# Side-chain swaps in a nanobody against a Bacillota protein

The surface this nanobody covers is almost entirely helical. A stretch rich in glutamate and aspartate runs beside a patch of valine, tyrosine and isoleucine, with lysines and a methionine nearby. It belongs to a large polyvalent protein-associated domain-containing protein from Bacillota.

Target sequence: MDINNYDYLLRNVLVSGLQVKAYEDKYERTDYMYCIENGLVYDEEQHQRLGYKLDAYKDIYIKDLENYVNCICENKDIDLDDLKLYYKEKLEND

Starting nanobody: QVQLVESGGGLVQAEGSLRLSCLVSGDVSFTSDMGWYRQAPGKQREFVARIYFLGRTKYADSVRGRFTISKDNSKKTLYLQMGSLQPEDTAVYYCRLMSRDTYWGQGTQVTVSS

All structures and effects on binding here are computed predictions, not measurements. Residues are numbered sequentially along each chain, without an antibody numbering scheme. Each candidate makes two swaps in the parent, the best binder so far, within the binding loops CDR1, CDR2 and CDR3. Residues belong to the binder unless identified as the target's.

## Tyrosine 52 to histidine, arginine 100 to aspartate

Tyr52 in CDR2 rests against target Glu24 and hydrogen-bonds to target Glu28. Arg100 in CDR3 lies against target Tyr52 and forms a salt bridge with target Asp55. If these swaps were made, binding would probably be severely compromised. No reliable bound arrangement emerges. Aspartate may repel target Asp55, although the histidine could share the blame.

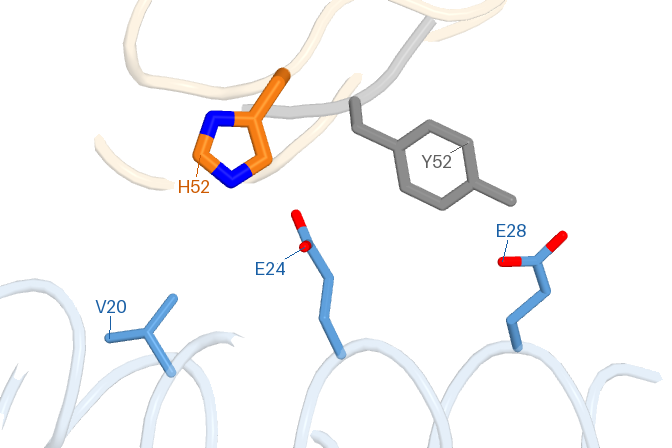
Tyrosine 52 to histidine near target Val20, Glu24 and Glu28, with the old side chain gray, the new one orange and target residues blue. Each close-up shows one of several predicted models, with close polar atoms joined by dashes; some don't hold up in repeat predictions, and the text doesn't count them.

## Tyrosine 52 to phenylalanine, arginine 56 to serine

Tyr52 hydrogen-bonds to target Glu28, while Arg56, also in CDR2, forms salt bridges with target Glu24 and Asp25. Once these swaps are in the sequence, predicted affinity is lower. The binder's placement becomes uncertain, plausibly because two partners for the acidic stretch disappear together.

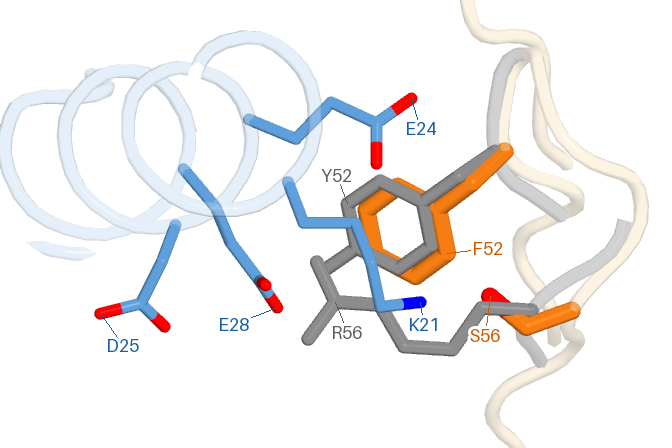
Tyrosine 52 to phenylalanine and arginine 56 to serine, with target Lys21, Glu24, Asp25 and Glu28.

## Aspartate 33 to leucine, threonine 102 to serine

Asp33 in CDR1 pairs with target Lys58 but sits near the like charge of target Glu24. Thr102 in CDR3 makes no lasting contact. In terms of predicted binding, this candidate is superior to the parent and replaces it. Leu33 lies against target Glu24, while Phe53 and Met98 gain contacts with target Val20 and Asp31, respectively. Relief of repulsion may outweigh the lost salt bridge, though the serine's share is unknown.

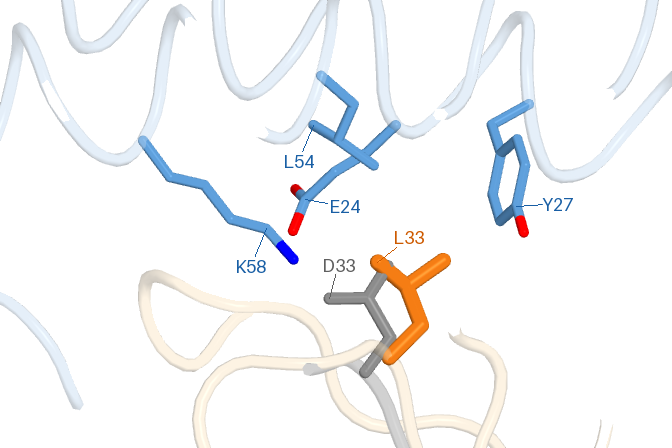
Aspartate 33 to leucine, with target Glu24, Tyr27, Leu54 and Lys58.

## Threonine 31 to asparagine, phenylalanine 53 to valine

Thr31 in CDR1 has a backbone hydrogen bond with target Lys58. Phe53 in CDR2 nestles among target Val20, Lys58, Tyr61 and Ile62. In silico, these swaps should lower affinity. The complex cannot be modelled with confidence, and valine may be too small to cover this largely nonpolar patch.

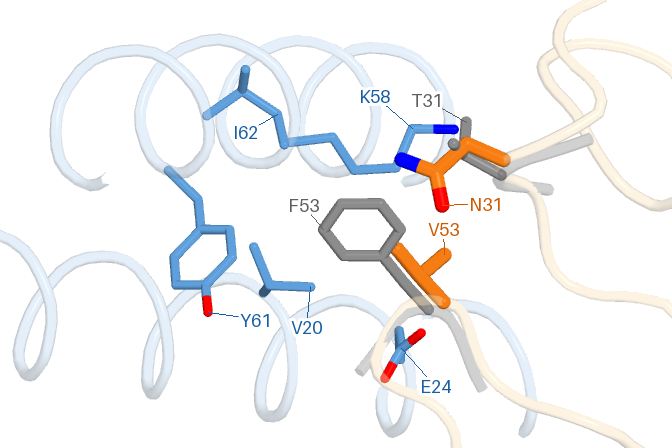
Phenylalanine 53 to valine and threonine 31 to asparagine, with target Val20, Lys58, Tyr61 and Ile62.

## Tyrosine 52 to phenylalanine, arginine 96 to glutamine

Tyr52 hydrogen-bonds to target Glu28, and Arg96 in CDR3 forms a salt bridge with target Asp31. This candidate is expected to bind about as avidly as the parent, which is kept. Phe52 lies against target Glu24 and Glu28, while Gln96 only grazes target Asp31. Both polar bonds seem dispensable here, unless the swaps offset each other.

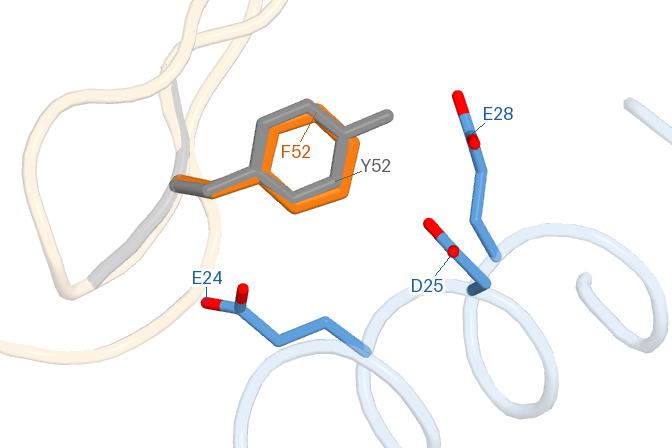
Tyrosine 52 to phenylalanine, with target Glu24, Asp25 and Glu28.

## Glycine 55 to proline, aspartate 101 to glycine

Neither Gly55 in CDR2 nor Asp101 in CDR3 consistently touches the target. If both were swapped, predicted binding would be greatly improved, and this candidate becomes the parent. Pro55 still has no firm contact, and Gly101 merely brushes target Tyr27, which loses its backbone hydrogen bond with Ser99. However, Tyr52 now presses against target Glu28, and binder Leu54 against target Val20 and Lys21. Proline may steady CDR2, while glycine may relax CDR3 and removes a negative charge near an acidic surface. Either could account for the gain.

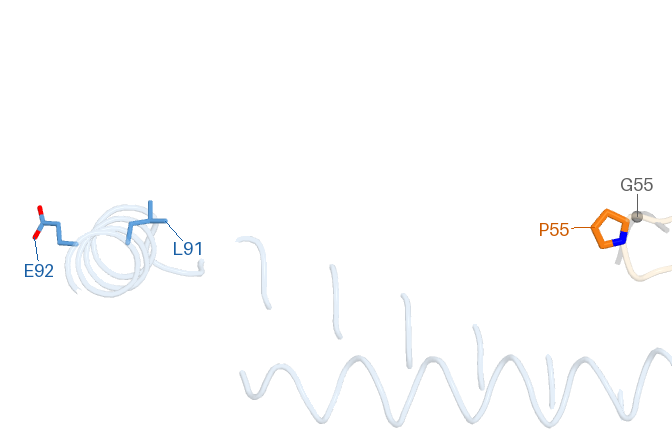
Glycine 55 to proline, with target Leu91 and Glu92.

## Phenylalanine 53 to tyrosine, arginine 56 to leucine

Phe53 occupies the nonpolar patch, and Arg56 pairs with target Glu24 and Asp25. With these swaps in the sequence, computed affinity is much lower. No dependable complex is found. Leucine cannot form the salt bridges, and tyrosine's hydroxyl may be costly to bury.

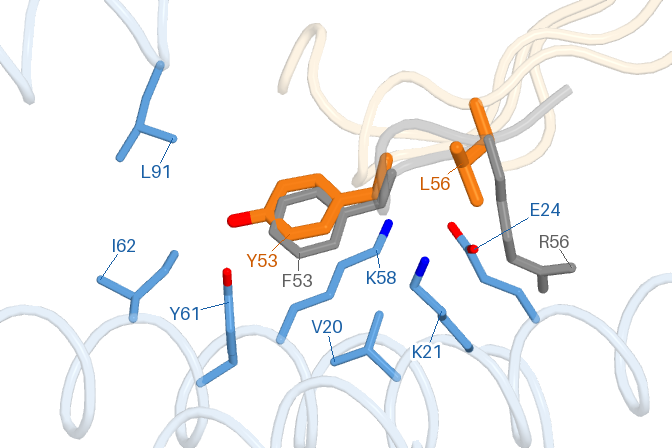
Phenylalanine 53 to tyrosine and arginine 56 to leucine, with target Val20, Lys21, Glu24 and Tyr61.

## Phenylalanine 53 to tyrosine, lysine 58 to tyrosine

Phe53 covers the nonpolar patch, while the binder's own Lys58, in CDR2, forms a salt bridge with target Glu28. For modelled binding, these swaps make the candidate far inferior to the parent. Its position is unresolved, but a lost charge pair and a more polar ring are both plausible causes.

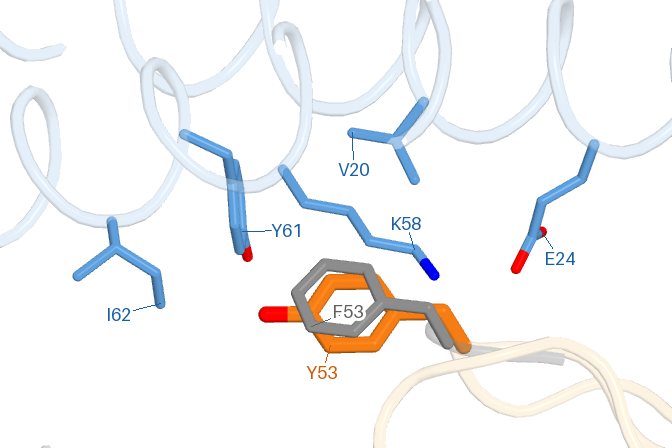
Phenylalanine 53 to tyrosine, with target Val20, Lys58, Tyr61 and Ile62.

## Serine 32 to threonine, arginine 100 to tyrosine

Ser32 in CDR1 skims target Lys58, and Arg100 engages target Tyr52 and Asp55. In silico, these swaps should leave affinity about the same, so the parent stays. Thr32 behaves like the serine, and Met98 loses contact with target Tyr27. Tyr100 rests on target Tyr52 and hydrogen-bonds to target Asp55, apparently covering both of arginine's roles.

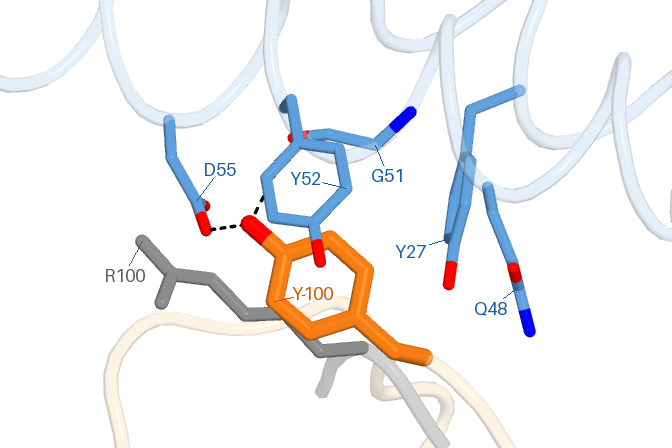
Arginine 100 to tyrosine, with target Tyr27, Tyr52 and Asp55.

## Phenylalanine 53 to glutamate, arginine 100 to methionine

Phe53 sits in the nonpolar patch, and Arg100 pairs with target Asp55. The binder with these swaps is predicted to bind far less avidly than the parent. It cannot be placed reliably. Glutamate probably suits neither the patch nor nearby target Glu24, and methionine offers no charge for target Asp55.

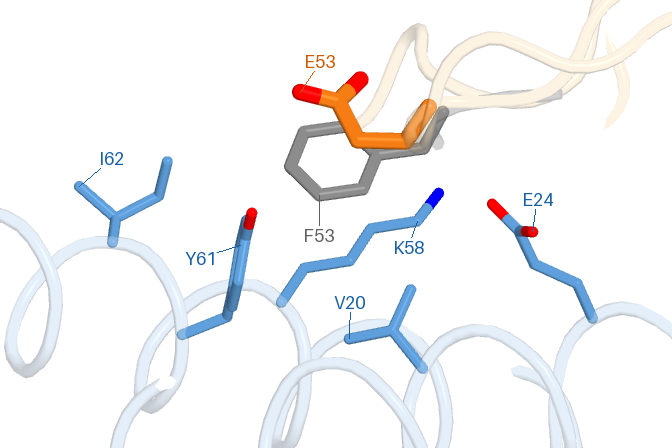
Phenylalanine 53 to glutamate, with target Val20, Glu24, Tyr61 and Ile62.

## Phenylalanine 53 to tryptophan, glycine 101 to alanine

Phe53 contacts target Val20, Lys58, Tyr61 and Ile62, while Gly101 brushes target Tyr27. If these swaps were made, modelled binding would be badly compromised. Trp53 keeps the same partners, Ala101 has no stable contact, Leu54 no longer lies against target Glu24, and Ser99 regains its bond to target Tyr27. These modest changes do not explain so large a loss.

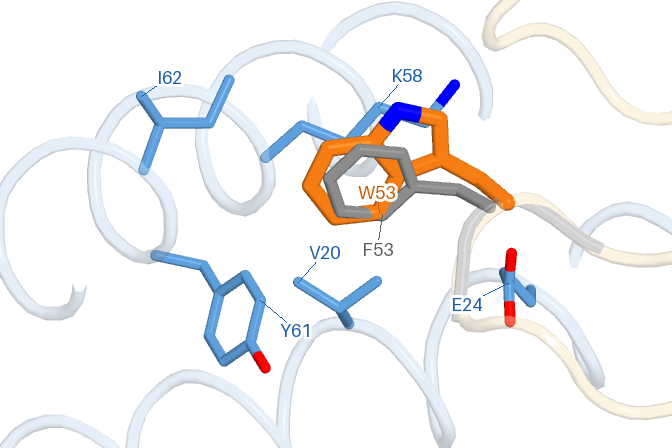
Phenylalanine 53 to tryptophan, with target Val20, Lys58, Tyr61 and Ile62.

## Threonine 31 to asparagine, arginine 96 to glutamine

Thr31 has a backbone hydrogen bond with target Lys58, and Arg96 pairs with target Asp31. Once these swaps are in the sequence, predicted affinity is higher, and both are carried forward. Asn31 keeps the backbone bond. Gln96 and Ser102 now hydrogen-bond to target Asp31, and Gly101 gains a backbone bond with target Tyr27, although Arg50 fits less closely against target Glu28. The shorter glutamine may let CDR3 settle. Each swap appeared earlier in a pair that brought no gain, so the surrounding sequence probably matters.

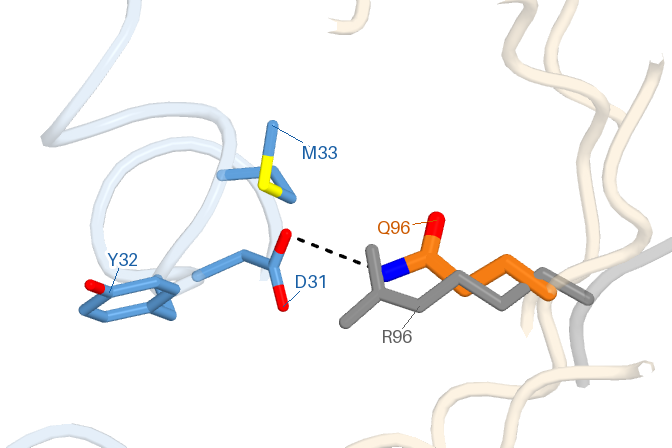
Arginine 96 to glutamine, with target Asp31, Tyr32 and Met33.

## Leucine 33 to tyrosine, arginine 100 to asparagine

Leu33 touches target Glu24, while Arg100 engages target Tyr27, Gly51, Tyr52 and Asp55. In terms of computed binding, this candidate is far inferior to the parent. Tyr33 shifts to target Tyr27, Asn100 keeps only a backbone bond with that residue, and both hydrogen bonds to target Asp31 vanish. Asparagine seems too short to reach target Asp55, and the bulky tyrosine may displace CDR3.

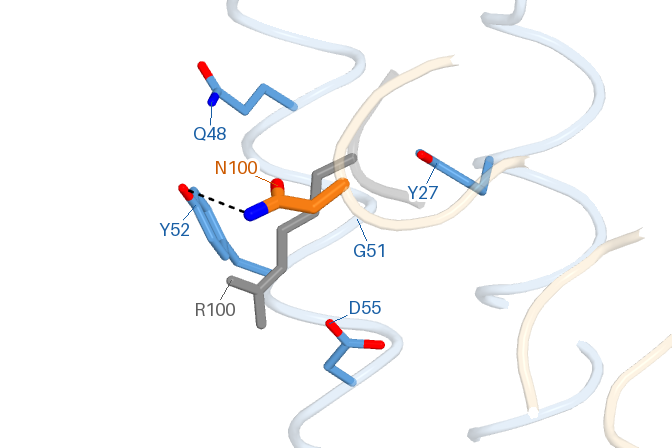
Arginine 100 to asparagine, with target Tyr27, Gly51, Tyr52 and Asp55.

## Asparagine 31 to tyrosine, tyrosine 52 to histidine

Asn31 has a backbone bond with target Lys58, and binder Tyr52 spans target Glu24 and Glu28. In silico, these swaps should sharply lower affinity. Tyr31 keeps the backbone bond. His52 hydrogen-bonds to both glutamates but lies closely against only target Glu24. A smaller ring at 52 or extra bulk at 31 may be responsible; the contacts do not settle it.

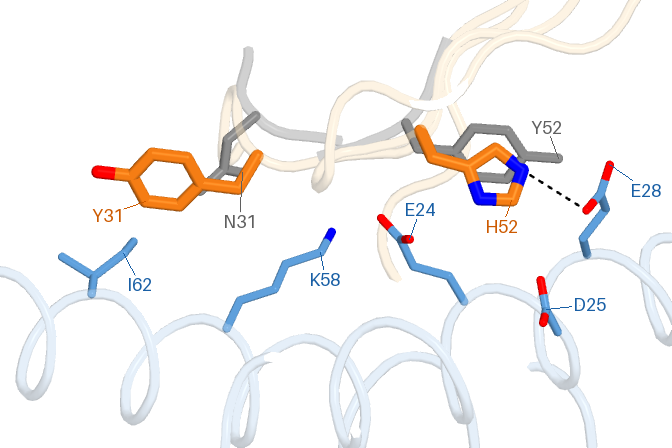
Tyrosine 52 to histidine and asparagine 31 to tyrosine, with target Glu24, Glu28 and Lys58.

## Phenylalanine 53 to tyrosine, leucine 54 to tyrosine

Phe53 fills the nonpolar patch, and its CDR2 neighbor Leu54 touches target Val20, Lys21, Glu24 and Tyr61. This candidate is expected to bind much less avidly than the parent. Tyr53 loses target Val20 and Ile62, while Tyr54 reaches target Gly17 but no longer rests on target Val20 or Glu24. The larger, more polar side chains probably fit the patch poorly.

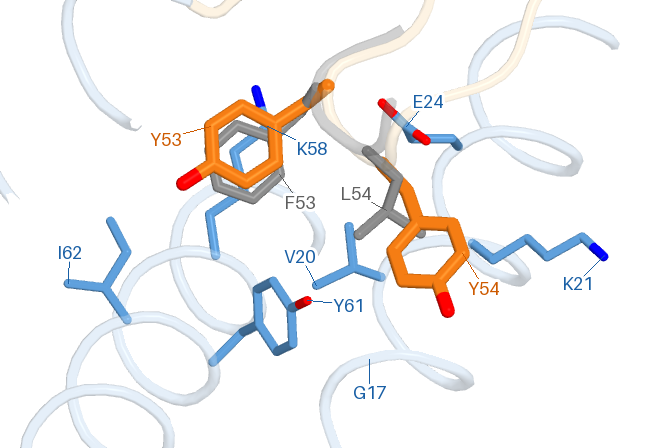
Phenylalanine 53 to tyrosine and leucine 54 to tyrosine, with target Gly17, Val20, Tyr61 and Ile62.

## Arginine 50 to isoleucine, leucine 54 to isoleucine

Arg50 in CDR2 forms a salt bridge with target Glu28, and Leu54 lies among target Val20, Lys21, Glu24 and Tyr61. If both became isoleucine, predicted binding would be heavily compromised. No trustworthy arrangement results. The lost charge, or branching nearer the backbone at 54, could unsettle CDR2.

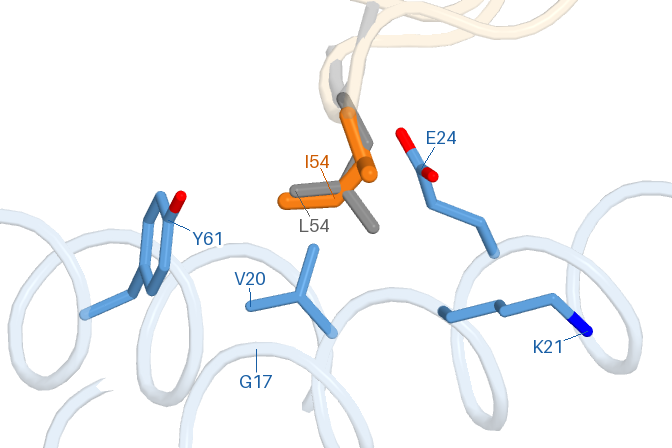
Leucine 54 to isoleucine, with target Val20, Lys21, Glu24 and Tyr61.

## Serine 32 to alanine, phenylalanine 53 to tyrosine

Ser32 grazes target Lys58, and Phe53 covers the nonpolar patch. With these swaps in place, modelled affinity is lower. Ala32 keeps the faint contact, but Tyr53 loses target Val20, Tyr61 and Ile62. This again points to the hydroxyl, although the alanine may contribute.

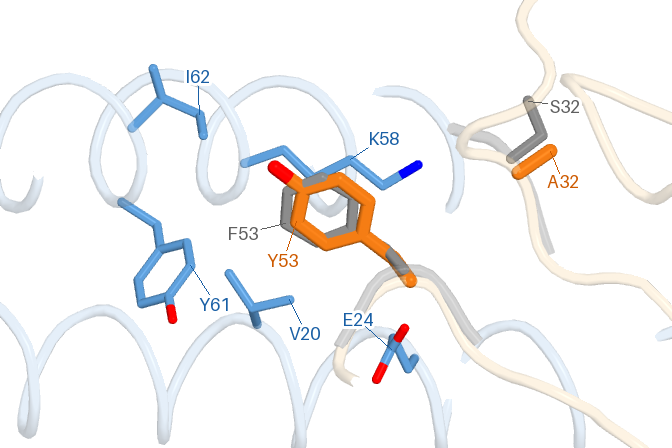
Phenylalanine 53 to tyrosine and serine 32 to alanine, with target Val20, Lys58, Tyr61 and Ile62.

## Glycine 101 to aspartate, serine 102 to threonine

Gly101 has a backbone bond with target Tyr27, and Ser102 hydrogen-bonds to target Asp31. For predicted binding, restoring both starting residues makes the candidate far inferior to the parent. Both bonds give way to glancing contacts, suggesting that this part of CDR3 needs small residues to approach closely.

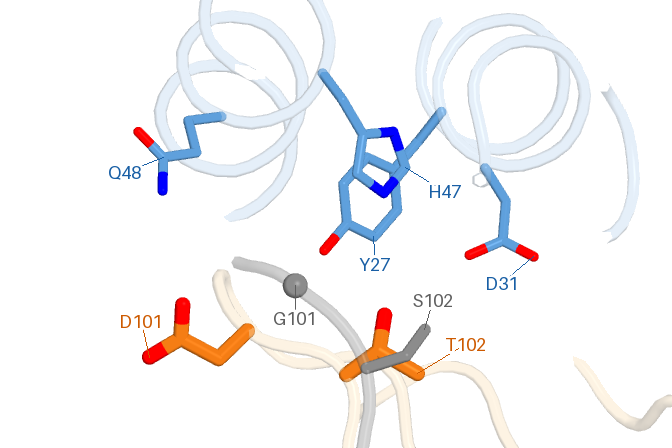
Glycine 101 to aspartate and serine 102 to threonine, with target Tyr27, Asp31, His47 and Gln48.

## Asparagine 31 to phenylalanine, tyrosine 52 to phenylalanine

Asn31 has a backbone bond with target Lys58, and binder Tyr52 hydrogen-bonds to target Glu28. In silico, these swaps should greatly lower affinity. Phe31 keeps the backbone bond, while Phe52 lies against target Glu24 and Glu28 without a hydrogen bond. Phe52 was tolerated in an earlier pairing, so suspicion falls on the ring at 31, though its contacts reveal no cause.

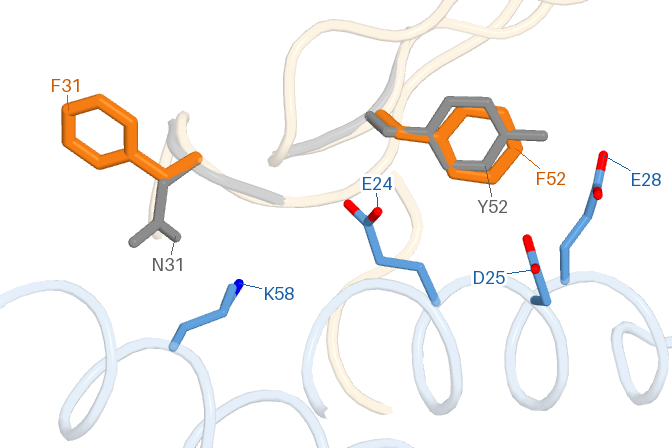
Tyrosine 52 to phenylalanine and asparagine 31 to phenylalanine, with target Glu24, Glu28 and Lys58.

## The resulting design

The best design is the candidate that introduces Asn31 and Gln96, having inherited Leu33, Pro55, Gly101 and Ser102. Its interface is modelled with confidence, and it is predicted to bind far better than the starting nanobody.

Its sequence: QVQLVESGGGLVQAEGSLRLSCLVSGDVSFNSLMGWYRQAPGKQREFVARIYFLPRTKYADSVRGRFTISKDNSKKTLYLQMGSLQPEDTAVYYCQLMSRGSYWGQGTQVTVSS

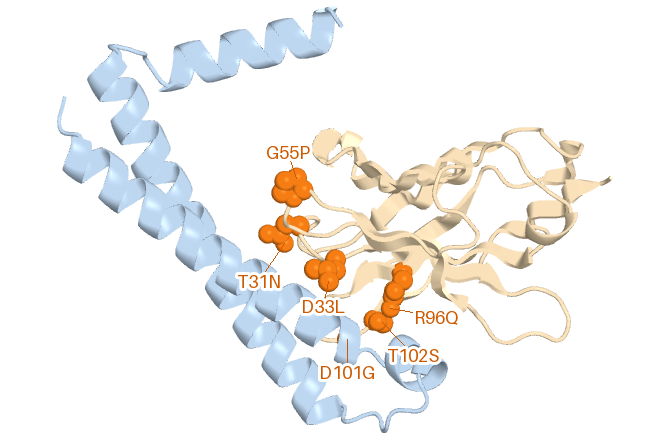
The whole final complex, with the target pale blue, the binder pale orange and side chains that differ from the start as orange spheres.

## What this target wants from a binder

Because swaps come in pairs, preferences at single positions are inferences. The predictions favor a CDR2 that sets Phe53 and Leu54 on the nonpolar patch around target Val20 and Tyr61. Beside them, Arg50, Arg56 and Lys58 supply positive charge, and Tyr52 a ring, for target Glu24, Asp25 and Glu28. Proline is favored at 55, and leucine over aspartate at 33.

In CDR3, the predictions favor Gln96 and Ser102 as hydrogen-bond partners for target Asp31, and glycine at 101 against target Tyr27. Position 100 suits a long side chain, arginine or tyrosine, that can touch target Tyr52 and bond to target Asp55. Framework Tyr37, Arg45 and Trp104 cover target Met33 but remain untested.

The predictions argue against replacing Phe53, since every candidate with valine, glutamate, tyrosine or tryptophan there fares worse. They also disfavor removing CDR2's positive charges, placing aromatic rings at 31 or 33, using histidine at 52, and putting short or acidic side chains at 100.